# Mutations at the interface of a minibinder and an NTF2 fold protein

The target was an NTF2 fold immunity protein domain-containing protein from Burkholderiaceae.

Target sequence: MSPIDRVKTFLRQMSEWETSFHAEKRSDAYKQDPNYRDQADRNAKSRLRTIFSENLSMKALNDLGAARLDTLGTGQPPEYDQAVLADTEAQSGSATNIEAVRQKGLKQRYRYTTIVEHDLPKIDDVSVWRGSSGKWERRHAI

Starting binder sequence: GKLFKKVLKKIFEDDDVLDFLYKHGKLKENNEDILELFKEKMKEKGIDEEDVMDDVGDEEEFVKEILEYYEKKPKKKVKKRLKKQ

All structures and outcomes described here were predicted by computation, and none was measured in an experiment.

## The binder's polar contacts, from Ser132 to Lys25 of the target

The first mutant changed binder asparagine 30 to leucine and aspartate 33 to glutamate, and was predicted to impair binding. Asn30 had hydrogen bonded to the backbone of target Ser132, while Asp33 had bonded to that serine's side chain and to the target backbone at Gly131 and Ser132. Leucine cannot form side-chain hydrogen bonds, and glutamate may have been too long for the site, but the mutant could not be placed reliably on the target. The starting design remained the running best.

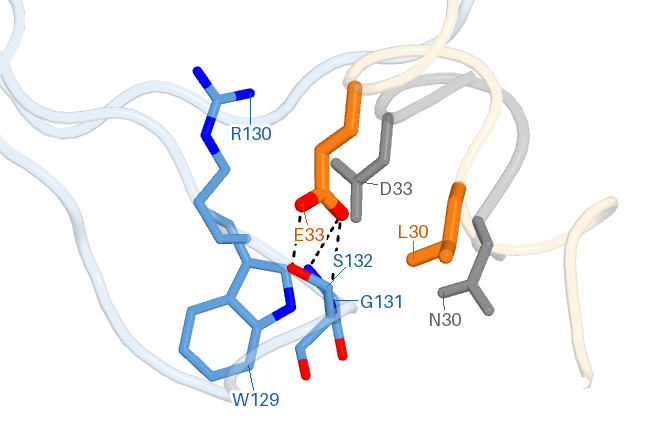
Binder aspartate 33 to glutamate and asparagine 30 to leucine, with old side chains in gray, new ones in orange, and target Trp129, Arg130, Gly131 and Ser132 in blue. Only one of the repeated predictions is pictured each time, with dashes for its possible hydrogen bonds; only those that persist from model to model count as bonds in the text.

Changing binder aspartate 54 to asparagine, glycine 57 to glutamate and glutamate 60 to aspartate was also predicted to impair binding. Asp54 had formed a salt bridge with target Arg26, Glu60 had rested against target Gly105 and Leu106, and Gly57 had lain in a loop without a lasting contact. No dependable complex emerged. Neutralizing the acid or restricting the loop could each have contributed.

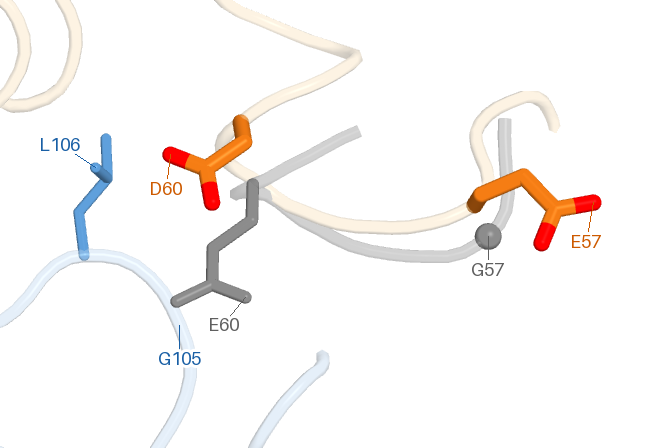
Binder glutamate 60 to aspartate and glycine 57 to glutamate, with target Gly105 and Leu106.

A mutant combining binder aspartate 33 to threonine, glutamate 36 to leucine and glutamate 59 to aspartate was predicted to impair binding. It removed two acids that had lain against target Arg130 and shortened the one paired with target Arg102. Poorer charge complementarity was a plausible cause, although the binder's new position was uncertain.

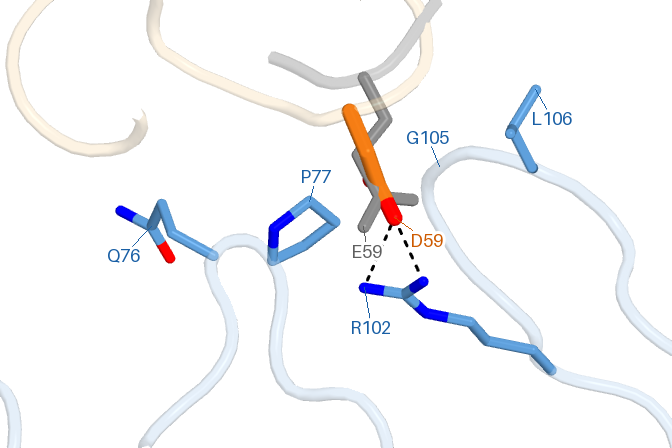
Binder glutamate 59 to aspartate, with target Gln76, Arg102 and Leu106.

Binder phenylalanine 20 to leucine, together with glutamate 59 to isoleucine, was predicted to impair binding. Phe20, in the second helix, had leaned on target Ser132, and Glu59 had reached both Arg102 and Leu106 of the target. Isoleucine might suit a neighboring leucine but cannot pair with arginine. Without a reliable structure, neither new side chain could be assessed.

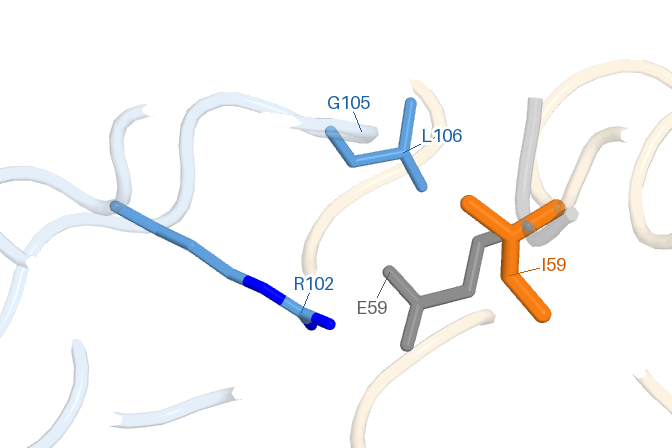
Binder glutamate 59 to isoleucine, with target Arg102, Gly105 and Leu106.

Next came binder glutamate 36 to arginine, glutamate 50 to glutamine and glutamate 60 to lysine, which together were predicted to impair binding. Glu50 had formed salt bridges with target Lys25 and Arg26 and a hydrogen bond to the backbone of target Thr74. Glu36 had adjoined target Arg130, and Glu60 target Gly105 and Leu106. The complex was poorly defined, perhaps because the binder now brought more positive charge toward a basic surface.

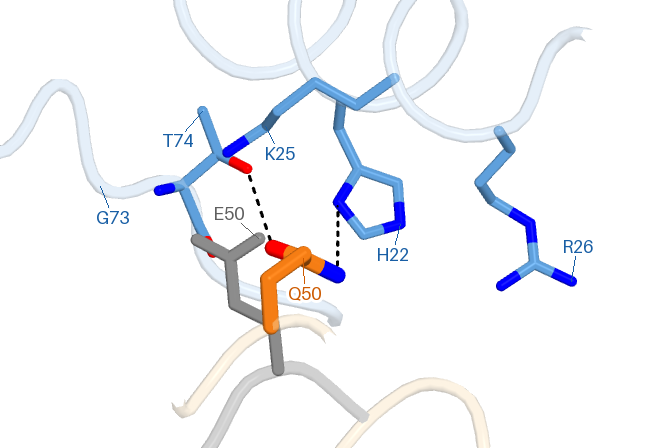
Binder glutamate 50 to glutamine, with target Lys25, Arg26 and Thr74.

Mutating binder phenylalanine 20 to tyrosine, aspartate 33 to tyrosine and glutamate 36 to threonine was predicted to impair binding. All three original residues had contacted target Arg130 or Ser132, and the mutant found no convincing placement. A bulky ring was unlikely to reproduce the compact hydrogen bonding of Asp33, though that mutation was not isolated. The starting design was still the running best.

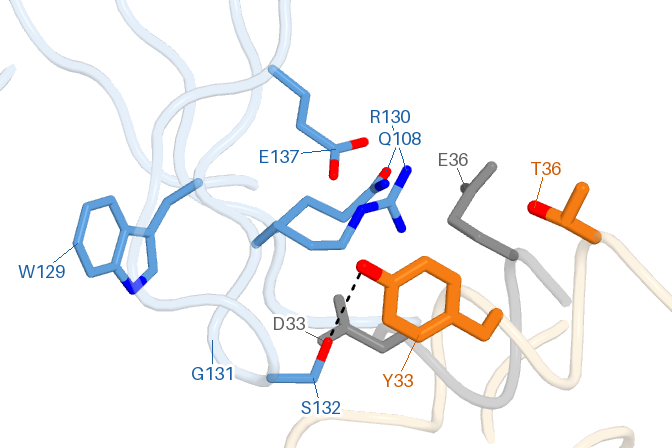
Binder aspartate 33 to tyrosine and glutamate 36 to threonine, with target Gln108, Arg130, Gly131 and Ser132.

## The target loops at Gln76 and Leu106

In the binder's fourth helix, glutamate 49 to histidine and methionine 53 to leucine were jointly predicted to improve binding. Neither original residue had held a steady contact; His49 still made none, and Leu53 only grazed target Gln76. Nearby, however, binder Gly57 gained a hydrogen bond from its backbone to Gln76. Binder Glu59 lost its contact with target Leu106 and settled against Gln76, forming a backbone-to-backbone hydrogen bond. The benefit may therefore have come indirectly, through better seating of this stretch of the binder. This mutant became the running best.

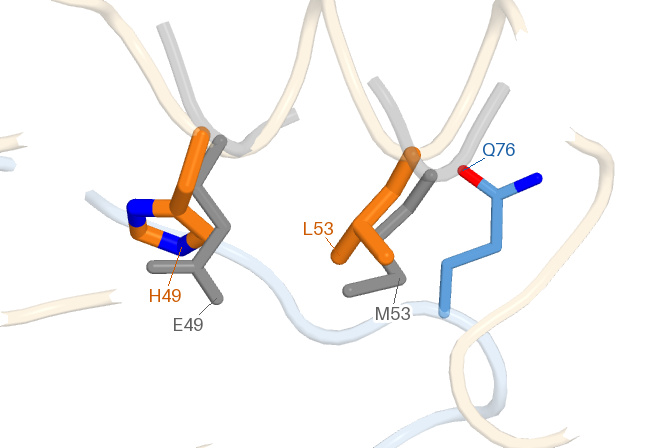
Binder methionine 53 to leucine and glutamate 49 to histidine, with target Gln76.

Binder asparagine 31 to tyrosine and glutamate 32 to proline, in the third helix, were predicted to improve binding. Where Asn31 had merely brushed target Leu106, Tyr31 lay against it. Pro32 kept a contact with target Gln108 but gave up those Glu32 had made with target Leu106 and Lys107, including a hydrogen bond to the lysine's backbone. Aromatic cover for the leucine, or a stiffer backbone near the start of the helix, may have outweighed that loss. Both mutations were carried forward.

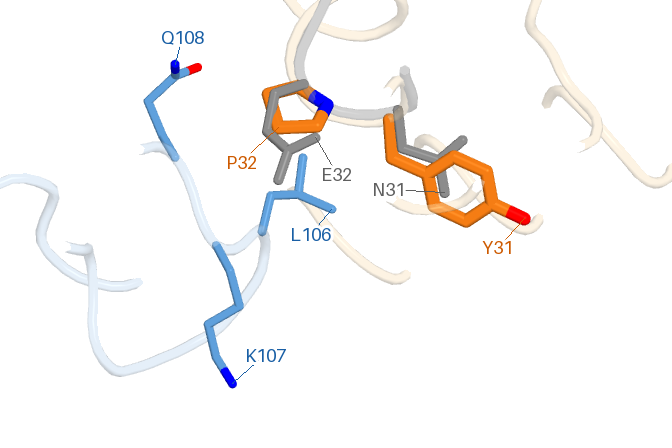
Binder glutamate 32 to proline and asparagine 31 to tyrosine, with target Leu106, Lys107 and Gln108.

## The acids facing target Lys25 and Arg102

Changing binder glutamate 50 to tyrosine and glutamate 60 to phenylalanine was predicted to impair binding severely. In the running best, Glu50 had paired with target Lys25 and bonded to the backbone of target Thr74, while Glu60 had touched target Leu106. The mutant had no trustworthy bound structure. Aromatic bulk probably could not substitute for the charge at position 50, although Phe60 may also have been harmful.

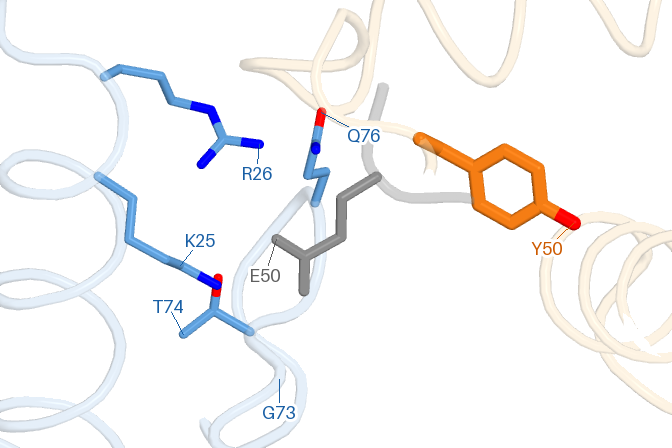
Binder glutamate 50 to tyrosine, overlaid on the earlier design's pose, with target Lys25, Arg26 and Thr74.

On its own, binder glutamate 59 to aspartate was predicted to impair binding greatly. Glu59 had linked two parts of the target, hydrogen bonding to the Gln76 backbone and forming a salt bridge with Arg102. Aspartate keeps the charge but is one methylene shorter, so in this binder it may have been unable to satisfy both partners. The modelled complex was too uncertain to confirm this.

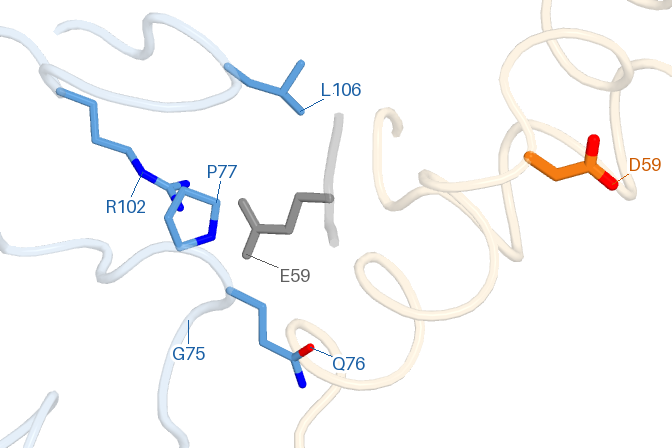
Binder glutamate 59 to aspartate, overlaid on the earlier design's pose, with target Gln76, Arg102 and Leu106.

The pairing of binder phenylalanine 20 to histidine with glutamate 50 to leucine was predicted to impair binding sharply. Histidine put a smaller, more polar ring where Phe20 had met target Ser132. Leucine could provide neither the salt bridge to target Lys25 nor the hydrogen bond to target Thr74. No clear binding mode remained, which was again consistent with a need for an acid at position 50. The running best was unchanged.

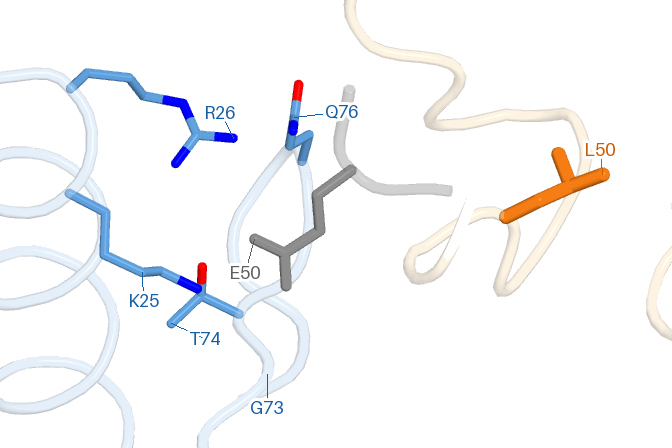
Binder glutamate 50 to leucine, overlaid on the earlier design's pose, with target Lys25, Arg26 and Thr74.

## The binder's periphery and the surroundings of target Leu106

The single mutation of binder leucine 27 to lysine was predicted to improve binding. This loop position had no persistent contact with the target before or after, so the contacts did not explain the result. Lysine generally suits an exposed loop better than leucine does, which may have helped. Lys27 was retained in the running best.

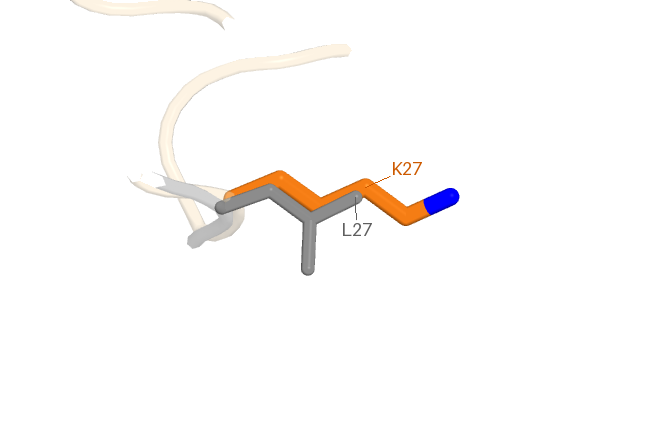
Binder leucine 27 to lysine, with no target residue near enough to be drawn.

Binder phenylalanine 4 to leucine, leucine 35 to tyrosine and glutamate 59 to aspartate were together predicted to improve binding. Position 4 made no steady target contact in either form, and Tyr35 lay against target Leu106 as Leu35 had. Asp59 preserved the backbone hydrogen bond with target Gln76 and the salt bridge with target Arg102, but now nestled against Leu106 and bonded to its backbone. Contacts also formed between binder Leu53 and target Gln76, binder Asp58 and target Pro77, and binder Val63 and target Leu106.

All three mutations entered the running best. Since aspartate 59 alone had been strongly unfavorable, its fit apparently depended on the rest of the binder, which now included Leu4, Lys27 and Tyr35. No single mutation could be credited with the gain.

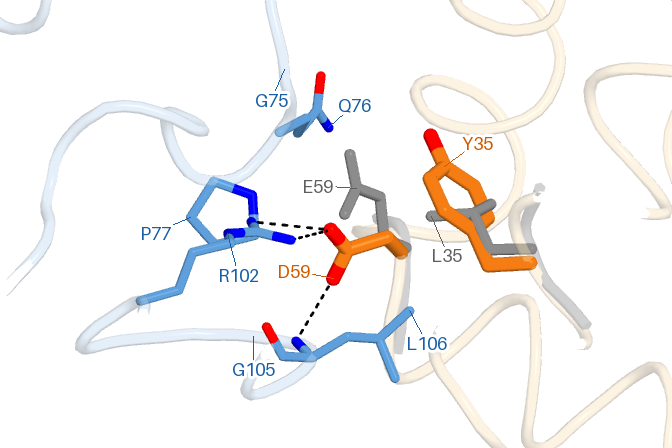
Binder glutamate 59 to aspartate and leucine 35 to tyrosine, with target Gln76, Pro77, Arg102 and Leu106.

## The side chains around target Gln76 and Ser132

A mutant carrying binder glutamate 29 to phenylalanine, aspartate 33 to glutamate and leucine 53 to aspartate was predicted to impair binding severely. The binder adopted a different pose. Asp33 had formed a salt bridge with target Arg130 and hydrogen bonds with target Gly131 and Ser132, whereas Glu33 held no stable contact. Phe29 lacked the faint contact Glu29 had made with Gly131, and position 53 left target Gln76 to skim target Arg37. Disturbing two separate attachment points may have displaced the binder.

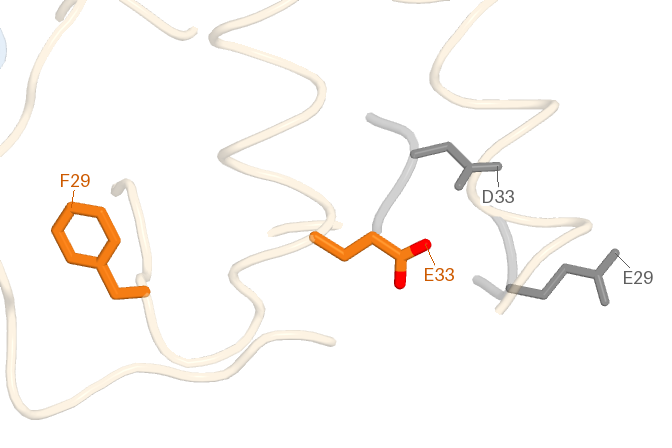
Binder aspartate 33 to glutamate and glutamate 29 to phenylalanine, with the old binder overlaid on the new pose and no target residue near enough to be drawn.

Binder leucine 53 to tyrosine, made alone, was predicted to impair binding greatly. Tyr53 kept the contact with target Gln76 and added one with target His22, but binder Glu50 lost its salt bridge with target Arg26. The larger ring seemed to gain its extra contact at the expense of a neighboring charge pair.

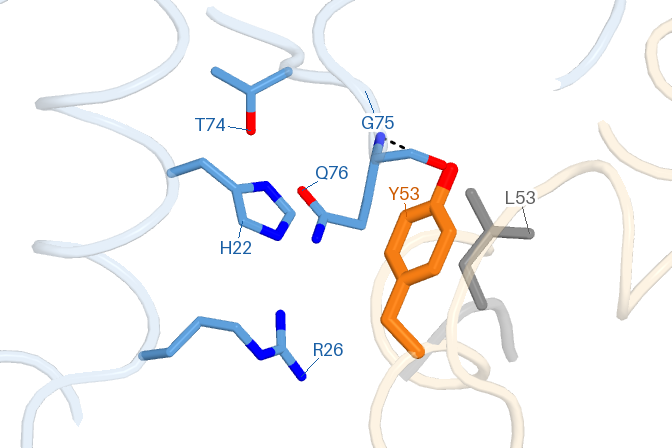
Binder leucine 53 to tyrosine, with target His22, Arg26 and Gln76.

When binder aspartate 33 to asparagine was combined with glutamate 50 to arginine, the mutations were predicted to impair binding drastically. Asparagine resembles Asp33 in shape but lacks the charge that had paired with target Arg130. Arginine put a positive charge where Glu50 had engaged target Lys25, Arg26 and Thr74. Lost attraction and new repulsion were likely causes, though the complex could not be modelled with confidence.

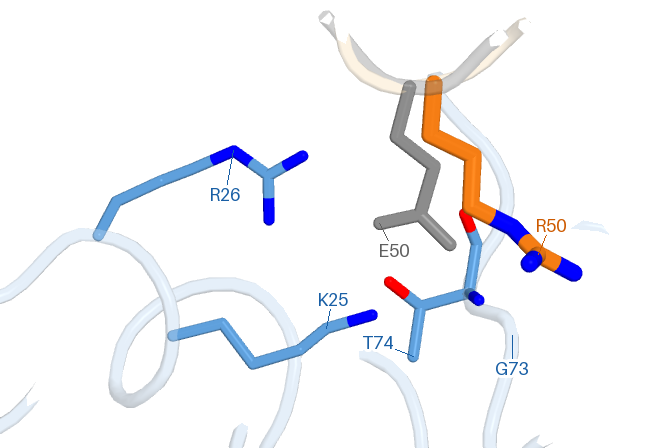
Binder glutamate 50 to arginine, overlaid on the earlier design's pose, with target Lys25, Arg26 and Thr74.

Changing binder histidine 24 to tyrosine and aspartate 59 to glutamate was predicted to impair binding. Tyr24 touched target Ser132 as His24 had. Glu59 retained target Gln76, Arg102 and Leu106 as partners, but its side chain bonded to the backbone of Gln76 instead of Leu106. Packing was lost between binder Asn30 and target Ser132, binder Asp58 and target Pro77, and binder Glu60 and target Gly105. Either larger side chain might have loosened the fit, and neither was kept.

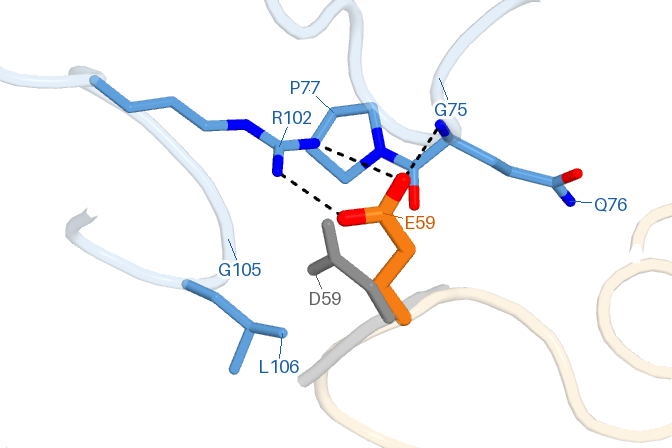
Binder aspartate 59 to glutamate, with target Gln76, Pro77, Arg102 and Leu106.

## The interface as a whole

The best design overall differed from the start in carrying Leu4, Lys27, Tyr31, Pro32, Tyr35, His49, Leu53 and Asp59. Together these mutations were predicted to improve binding greatly, and the interface was modelled with confidence.

Final binder sequence: GKLLKKVLKKIFEDDDVLDFLYKHGKKKENYPDIYELFKEKMKEKGIDHEDVLDDVGDDEEFVKEILEYYEKKPKKKVKKRLKKQ

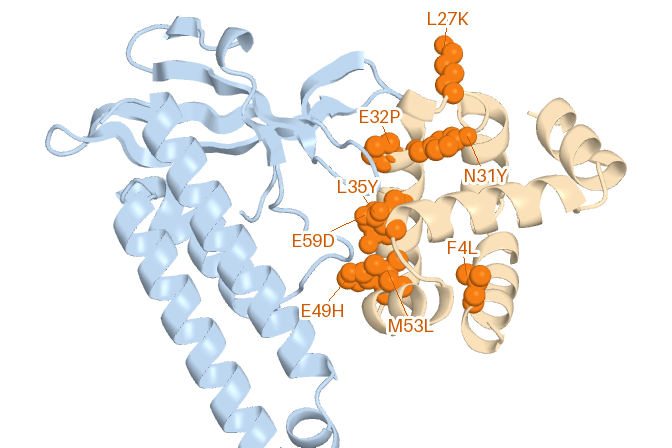
The final complex, with the target in pale blue, the binder in pale orange and the side chains that differ from the start as orange spheres.

The predictions favored a binder that met the target's basic residues with well-placed acids: Asp33 at target Arg130, Glu50 at target Lys25 and Arg26, Asp54 at target Arg26, and Asp59 at target Arg102. Asp33, Glu50 and Asp59 also hydrogen bonded to the backbone of target loops, so side-chain length probably mattered alongside charge. At position 59, aspartate was favored only in company with other mutations.

Around these acids, the favored binder surrounded target Leu106 with Tyr35, Glu60 and Val63, and set Pro32 against target Gln108. It met target Ser132 with the rings of Phe20 and His24 and the amide of Asn30, and held target Gln76 with a moderately sized hydrophobic residue, Leu53, and the backbone at positions 57 and 59.

The predictions disfavored tyrosine at binder position 53 and every mutant that replaced Asp33, Glu50, Phe20, Glu36 or Glu60, although those five were only ever changed alongside other residues. On this computed evidence, the changes most worth avoiding were neutralizing or reversing the interface acids and crowding them with bulkier neighbors.